The target is the lysozyme inhibitor LprI-like N-terminal domain-containing protein from Hyphomicrobium.

Target sequence: MSWIKALCVVGGIALLSPVANAASDDASTITTCLREMEQSQKDAHACIGRVSDPCSETPEGQSTPGTVACTMRETEVWDKLLNEEYKRLLALVGAETANDVRKAQRIWLTARDADCRVPYQFYNGGTIVQILGAQCERDHTANRAILIKSWRGMAEGKE

Starting minibinder sequence: MAELVREIKRHNLLLYIMFLNFMQAIRGGNRDQAELIIEVAQEQLGTYPDDDPDPERRRDRSLLRRLIRFMEEVLA

This is the structural model for those sequences.
Amino acid sequence: MSWIKALCVVGGIALLSPVANAASDDASTITTCLREMEQSQKDAHACIGRVSDPCSETPEGQSTPGTVACTMRETEVWDKLLNEEYKRLLALVGAETANDVRKAQRIWLTARDADCRVPYQFYNGGTIVQILGAQCERDHTANRAILIKSWRGMAEGKE
Amino acid sequence: MAELVREIKRHNLLLYIMFLNFMQAIRGGNRDQAELIIEVAQEQLGTYPDDDPDPERRRDRSLLRRLIRFMEEVLA
């Protein structure tokens, strides 16, 4: 009985530990940056790297797998924002506009895949190509999230 | 399916990102995005020759085909 309770407490503490807090902090880091840039009329693209750059400066983040993990960590935040804003945008627009948005999204997904494959053609399985691939995915996803968010803002402003 | 995801992660970062993108779309209830990911993946699969002499490209083709099947089953 008490042994089982101790396992539950240990498991719960481990699950509530830095990993969960770090993920929550990541989303807040990006959204706070985006809000600040909008309020200051500055370029939202300055927010790219705000999670991955500090992560990559740690000792664990400086290895190739560490840098890739840091980059993917930020990409997950941008991908979440992209999904949220895409869904919101489609809910605000009529069918004709929704068809155009879907077409643009399909083209973008194809372009991202093509672009992010290109560095792999220039490097012979070297470790740098993993970093370049991850950074390509981050930059594409962030740029797309920012654009879709802008379109969603326009749709909400339309009367 | 845990075994497929581990194999993808070990061998192909871009396919692993595709899996993560799909799962994010599903978690957010974004069926439109999830369907587009499957459609683009199907187009990518069509660019792989059946009898590629490179074993790594054959493995990547197999991983992509299996990932597409998984994604289709989730949306079914």
């Amino acid at each position: 009985m008490s042994w089982i309770k101790a396992l539950c407490v240990v498991g719960g503490i481990a699950l509530l530990s830095p990993v969960a807090n770090a993920a929550s902090d990541d989303a807040s880091t990006i959204t706070t940056c985006l809000r600040e840039m909008e309020q200051s009329q500055k370029d939202a693209h300055a927010c790219i790297g705000r999670v991955s750059d500090p992560c990559s400066e740690t000792p664990e983040g400086q290895s190739t797998p560490g840098t890739v993990a840091c980059t993917m960590r930020e990409t997950e935040v941008w991908d979440k924002l992209l999904n949220e804003e895409y869904k919101r945008l489609l809910a605000l627009v009529g069918a004709e506009t929704a068809n155009d948005v879907r077409k643009a999204q399909r083209i973008w997904l194809t372009a991202r895949d093509a672009d992010c494959r290109v560095p792999y053609q220039f490097y012979n399985g070297g470790t740098i190509v993993q970093i370049l691939g991850a950074q390509c995915e981050r930059d594409h996803t962030a740029n797309r999230a920012i654009l879709i968010k802008s379109w969603r803002g326009m749709a909400e402003g339309k009367e | 399916m845990a075994e497929l995801v581990r194999e993808i992660k070990r061998h192909n970062l871009l396919l692993y990102i595709m899996f993560l993108n799909f799962m994010q779309a599903i978690r957010g209830g974004n069926r439109d995005q999830a369907e587009l990911i499957i459609e683009v993946a199907q187009e990518q699969l069509g660019t792989y020759p059946d009898d590629d002499p490179d074993p790594e490209r054959r493995r990547d083709r197999s991983l992509l085909r299996r990932l597409i099947r998984f994604m289709e089953e989730v949306l079914a």

All structures and outcomes here are computed rather than measured, with binding judged from the interfaces of predicted complexes.

Following L36N and V40M, the binder is predicted to bind the target much more weakly. In the starting design, both residues lie on the binder's third helix, L36 resting against target Q105 and R106, and V40 against target L109. The mutant cannot be placed reliably on the target. Asparagine is shorter and more polar than leucine, and methionine is longer than valine, so either could spoil this packing. The starting design remains the current lead.

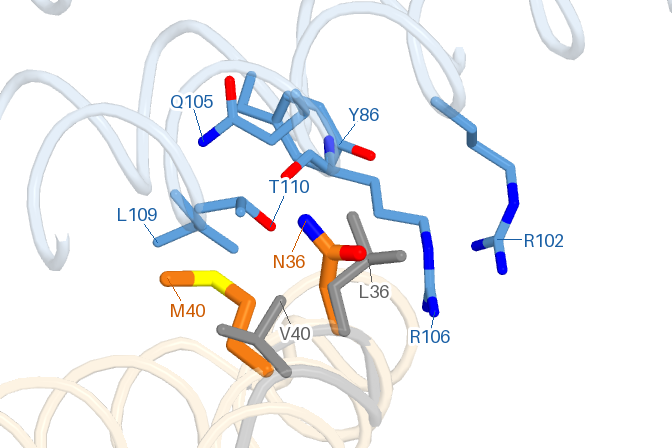
L36N and V40M are overlaid on the earlier design's pose near target Q105, R106 and L109, with old side chains in gray, new ones in orange and target residues in blue. The close-ups each come from a single predicted structure, whose polar contacts are dashed; a bond that most other predictions lack is treated as absent in the text.

The Q24N/Q33N mutant's predicted grip on the target is tighter than before. Each mutation shortens a side chain by one carbon while keeping its amide. On the second helix, Q24 only lies against target D79 and K80, whereas N24 hydrogen-bonds to target E76 and D79 and still touches K80. On the third helix, N33 keeps the glutamine's contact with target Y86 and its hydrogen bond to Q105, and adds a bond to N83. Binder I37 also comes to rest on target L109. The shorter amides appear better placed to meet polar partners, although their contributions cannot be separated. This mutant becomes the current lead.

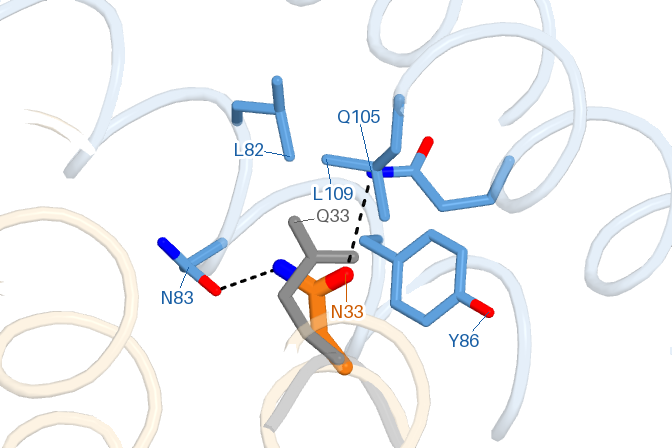
Q33N is shown with target N83, Y86 and Q105.

The binder is next altered by A25I, R27K and V40L, and its modelled grip is greatly loosened. All three replaced residues are helical: A25 grazes target N83, R27 has no consistent partner, and V40 meets target L109. No trustworthy complex emerges. The added bulk at 25 or 40 may crowd the interface, and the mutations are discarded.

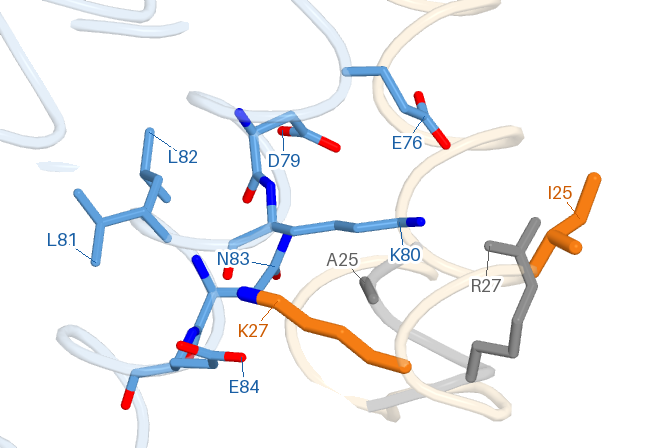
A25I and R27K are overlaid on the earlier pose near target D79, K80 and N83.

As far as predicted binding goes, the combination of H11F, L13I and N33Y is detrimental. Position 11, on the first helix, stays clear of the target with either residue. On the second helix, L13 touches target V68, M72 and A134, but isoleucine loses V68. Y33 spreads over target L82, N83, Y86 and Q105, keeping the hydrogen bond to Q105 while giving up the one to N83. Neighboring contacts shift too: binder L36 gains target L109, for example, while binder I37 loses it. The ring's broader contact does not seem to repay the losses, and the current lead stands.

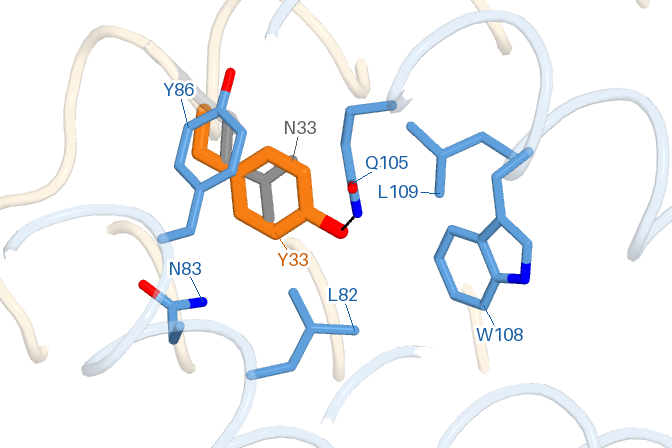
N33Y is shown with target L82, N83, Y86 and Q105.

For the Y48R mutant, the predicted affinity declines. Y48 sits in a binder loop and only brushes target R117. Arginine places a positive charge beside that positive residue, and the hydrogen bond from binder N33 to target Q105 also disappears. Repulsion is the likely cause, suggesting that charge matters even at the rim of an interface. Tyrosine is retained.

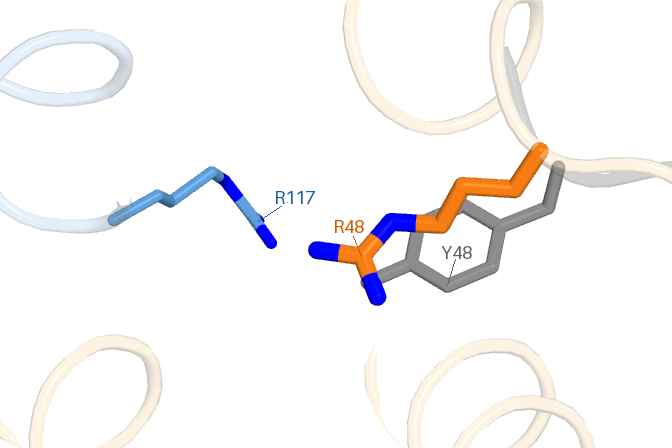
Y48R is shown beside target R117.

Following L13R and L20I, the binder is expected to bind about as strongly as before. R13 leaves target V68 and M72, reaching instead to form hydrogen bonds with target Y120 and Q130 and a salt bridge with E137. On the same helix, L20 skims target M72, E76 and D79, while I20 skims only D79. Binder L14 loses target Y120, and binder N33 loses its bond to target Q105. The polar gains may simply offset the contacts surrendered, and the current lead is unchanged.

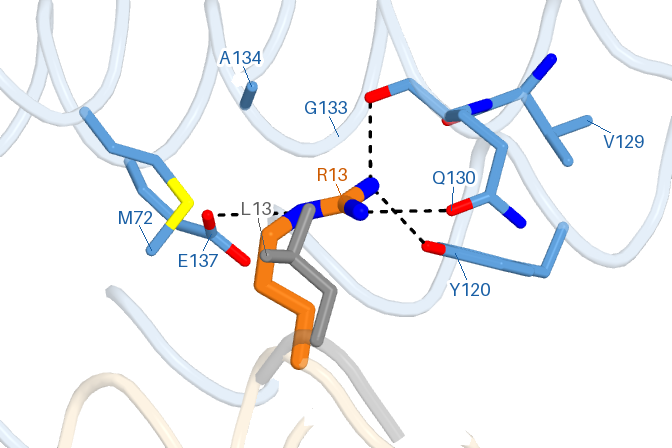
L13R is shown with target M72, Y120, Q130 and E137.

The D32N/L36I/E43T mutant's computed grip is far looser than that of the current lead. All three sites lie on the third helix. D32 forms a salt bridge with target R102 and a hydrogen bond with Y86, L36 lies against target Q105 and R106, and E43 lightly touches target R106 and T110. The mutant finds no convincing placement and is dropped. Removing acidic groups opposite the target's arginines plausibly costs attraction, though the change at 36 may contribute.

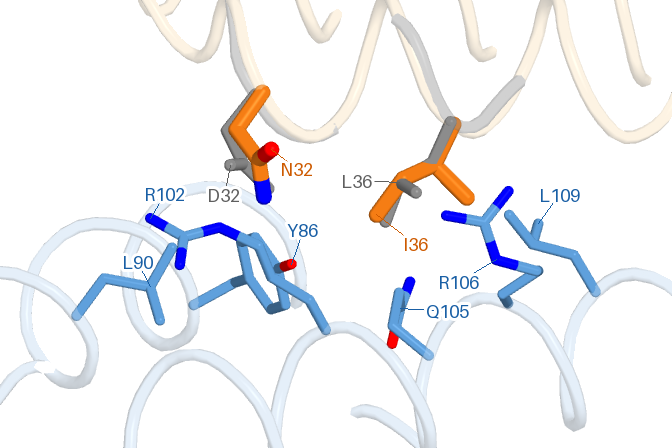
D32N and L36I are overlaid on the earlier pose near target Y86, R102, Q105 and R106.

The binder is then altered by L20A alone, which loosens its predicted grip. Leucine makes only glancing contact with target M72, E76 and D79, and alanine retains just the touch on D79. Such light contacts explain the result only in part, but a methyl group may be too small to cover this surface. Leucine stays.

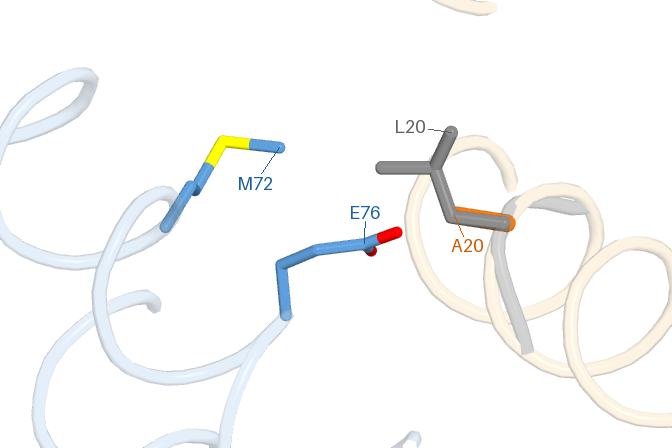
L20A is shown with target M72 and E76.

For binding the target, the pairing of Y16F and L36I is predicted to be detrimental. On the second helix, F16 rests on target M72 just as tyrosine does. I36 keeps target Q105 and R106 and also touches R102. The losses occur elsewhere, as binder N21 leaves target D79 and binder N30 loses its hydrogen bond to the backbone of target N83. The local contacts do not account for the decline, though isoleucine's branch near the backbone might shift how the helix sits. Neither mutation is kept.

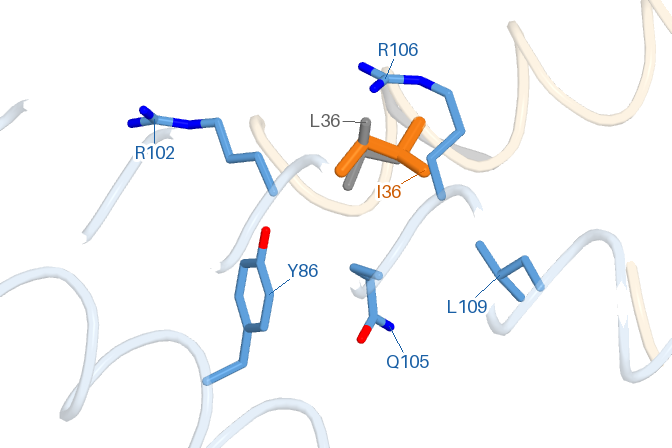
L36I is shown with target R102, Q105 and R106.

For the A25V/N30D mutant, the modelled affinity falls steeply. N30, in the loop between the second and third helices, hydrogen-bonds to target N83, including its backbone, and leans on Y86. A25 sits at the edge of the same N83. With both replaced, the binding mode becomes uncertain. Aspartate lacks asparagine's hydrogen-bond donor, and valine may crowd the space beside N83. The current lead is retained.

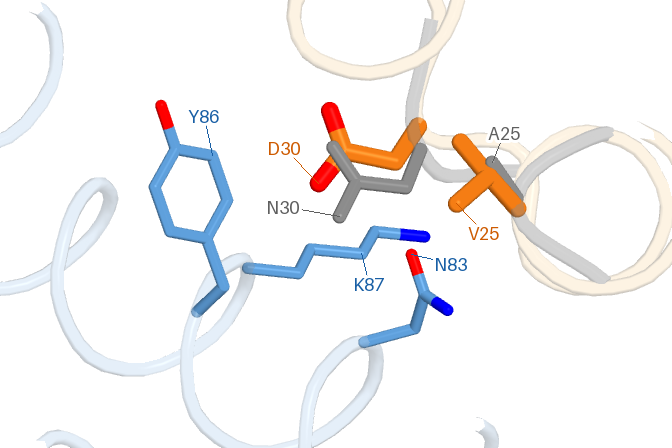
A25V and N30D are overlaid on the earlier pose near target N83, Y86 and K87.

Following A25F, D32Y and E39K, the binder is predicted to bind far more weakly. The mutations put a large ring beside target N83, remove the salt bridge from D32 to target R102, and reverse the charge of E39, the third-helix partner of target R106. No dependable complex is obtained. Crowding, lost attraction and new repulsion could each be responsible, and none of the mutations is carried forward.

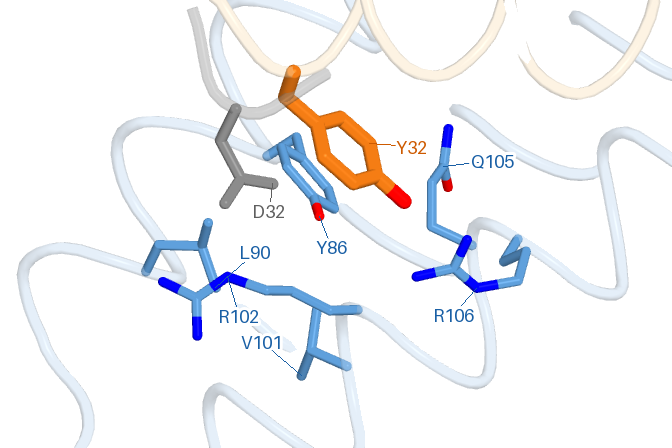
D32Y is overlaid on the earlier pose near target Y86, L90 and R102.

The L13F/L36I/E43F mutant's expected grip is much looser than before. A rigid ring replaces the leucine nestled among target V68, M72 and A134, and another replaces the glutamate near target R106, while position 36 changes shape opposite target Q105 and R106. The mutant has no well-defined position on the target, so its contacts cannot reveal which change matters most. It is set aside.

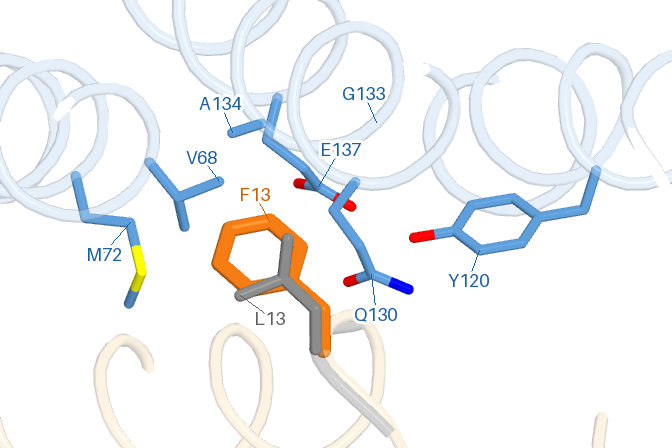
L13F is overlaid on the earlier pose near target V68, M72 and A134.

The binder is altered by A25L, G28Q and L36I, and its computed grip is sharply loosened. G28, at the end of the second helix, hydrogen-bonds to target K87 through its backbone, and a long side chain may hinder that approach. The mutant is not docked with any certainty and is rejected. Leucine, isoleucine, valine and phenylalanine at 25 have now all accompanied large losses. This suggests little room beside target N83, although position 25 is never changed alone.

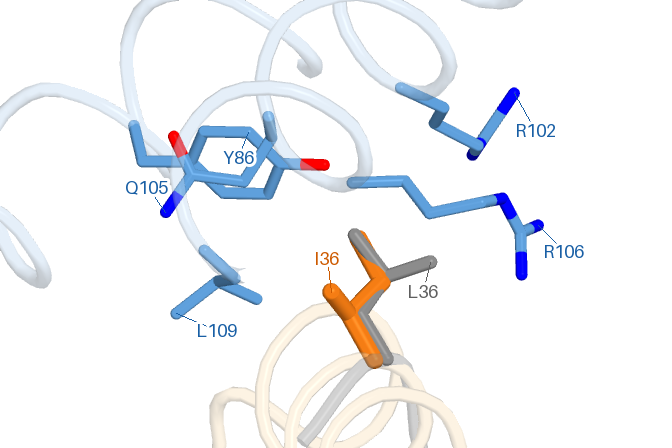
L36I is overlaid on the earlier pose near target Q105, R106 and L109.

As far as modelled binding goes, the set of L13E, N24A and G29P is strongly detrimental. E13 brings a negative charge to the nonpolar patch of target V68, M72 and A134, not far from acidic E137. A24 cannot make asparagine's hydrogen bonds to target E76 and D79, and proline restricts a glycine loop position that grazes target K87. Any of these could explain why no credible arrangement is found. The current lead stays in place.

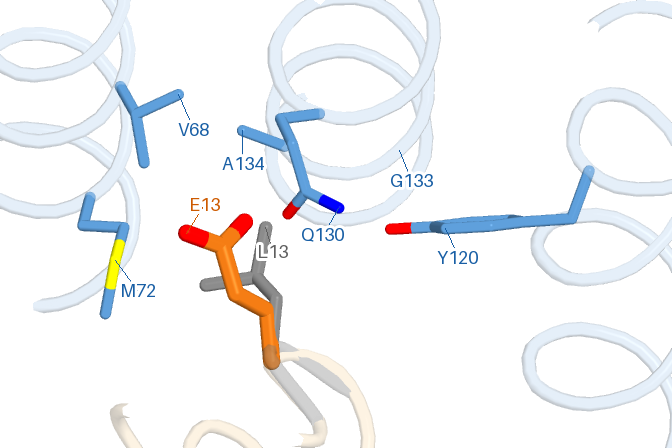
L13E is overlaid on the earlier pose near target V68, M72 and A134.

For the M18R mutant, the predicted affinity improves greatly. M18, on the second helix, has no lasting contact with the target. Arginine reaches across to lie against target D113 and form salt bridges with D113 and E137. It also approaches the like charge of target R112, while binder L13 loses target A134 and binder N21 loses target D79. Attraction to the acidic pair apparently outweighs these costs. Because the mutation is made alone, the gain belongs to it, and this mutant becomes the current lead.

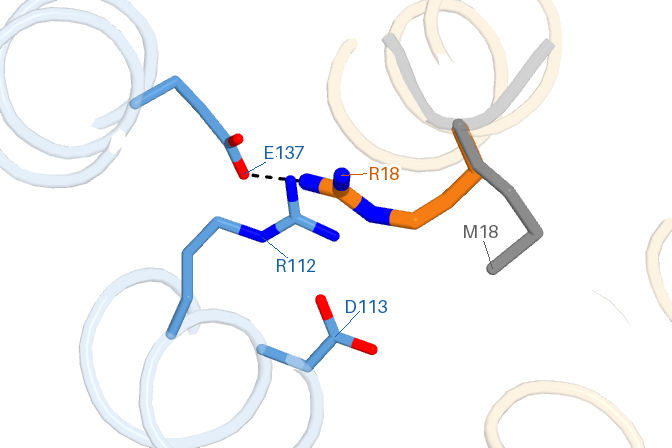
M18R is shown with target R112, D113 and E137.

Following N21Q and L36Q, the binder is expected to bind much more weakly. On the second helix, Q21 preserves the hydrogen bond to target R112 and adds contact with D79. Q36 hydrogen-bonds to target Y86 and the backbone of R106, but gives up leucine's packing against R102 and Q105. Binder N33 also loses its bond to target Q105, and binder I37 leaves target L109. The new hydrogen bonds seem a poor exchange for a well-seated third helix, and both mutations are discarded.

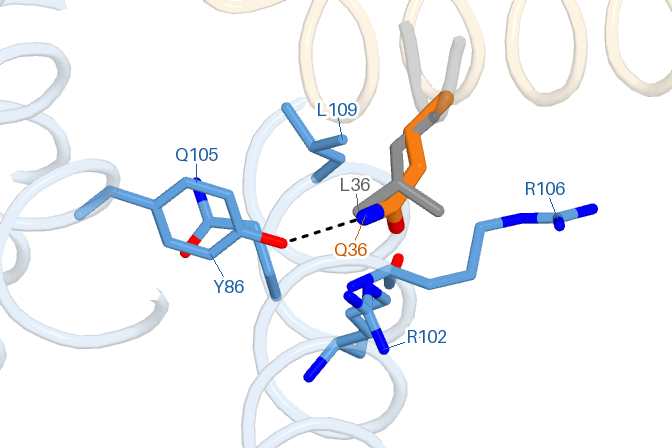
L36Q is shown with target Y86, R102, Q105 and R106.

The R18A mutant's predicted grip is far looser than that of the current lead. Alanine cannot reach target D113 or E137, so the salt bridges vanish, with only a regained contact between binder N21 and target D79 in return. Since neither methionine nor alanine engages the target here, the benefit probably comes from arginine's reach and charge together. R18 is kept.

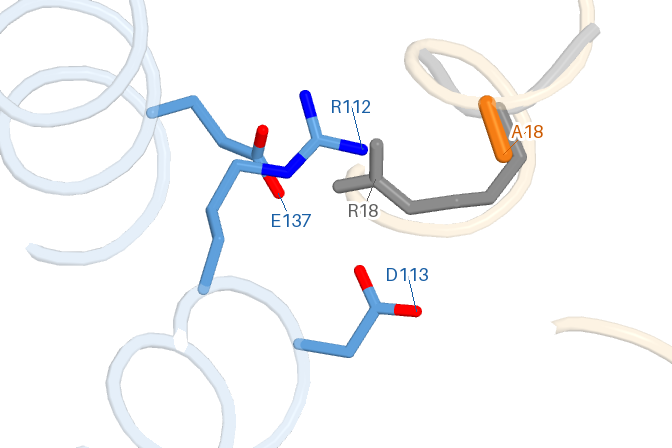
R18A is shown with target R112, D113 and E137.

The binder is altered by I8L, L20K and G28A, and its modelled grip is tightened. Position 8, on the first helix, remains away from the target, and A28 preserves the backbone hydrogen bond to target K87. Where L20 only skims target M72 and D79, K20 lays its carbon chain against M72 and forms a salt bridge with target E76. Binder R18 also settles against target R112. Lysine offers the clearest explanation, though alanine may stabilize the helix and no mutant separates the effects. All three mutations are adopted.

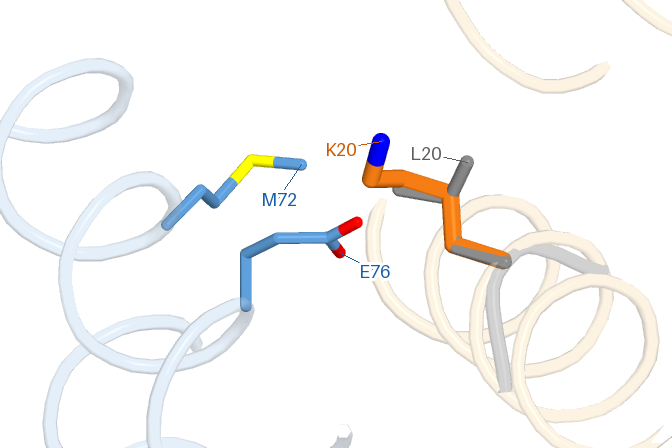
L20K is shown with target M72 and E76.

This last mutant is the best design overall, carrying I8L, M18R, L20K, Q24N, G28A and Q33N. It is predicted to bind far more strongly than the starting design, through a confidently modelled interface.

Final sequence: MAELVRELKRHNLLLYIRFKNFMNAIRAGNRDNAELIIEVAQEQLGTYPDDDPDPERRRDRSLLRRLIRFMEEVLA

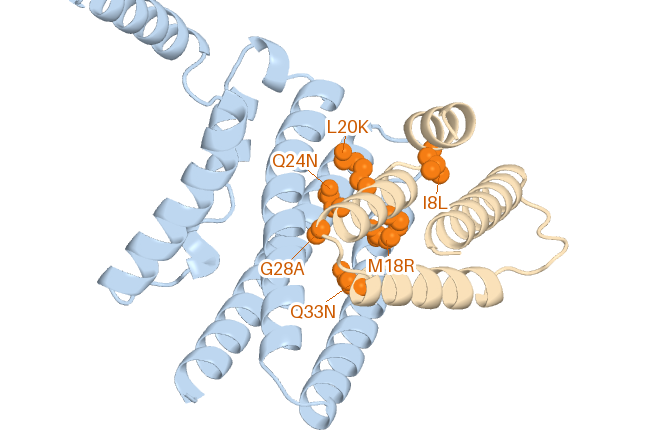
The final complex has the target in pale blue and the binder in pale orange, with side chains that differ from the start as orange spheres.

Against this target, the predictions favor a second helix that combines nonpolar packing with long, positive side chains. Binder L13, Y16 and I17 gather around target M72, and L14 lies near target Y120. Arginine at 18, facing target D113 and E137, is the best-supported choice, and lysine at 20 suits target M72 and E76. Asparagines at 21, 24, 30 and 33 supply hydrogen bonds along the target surface formed by E76, D79, N83, Q105 and R112. On the third helix, the favored pattern is acidic residues at 32, 39 and 43 opposite target R102 and R106, with leucine at 36 against target Q105 and R106, and I37 and V40 against target L109.

The predictions argue against alanine at 18 or 20 and against arginine at 48, beside target R117. With less certainty, because these changes come only in combinations, they also disfavor enlarging A25, replacing L36 or V40, and removing the third helix's negative charges.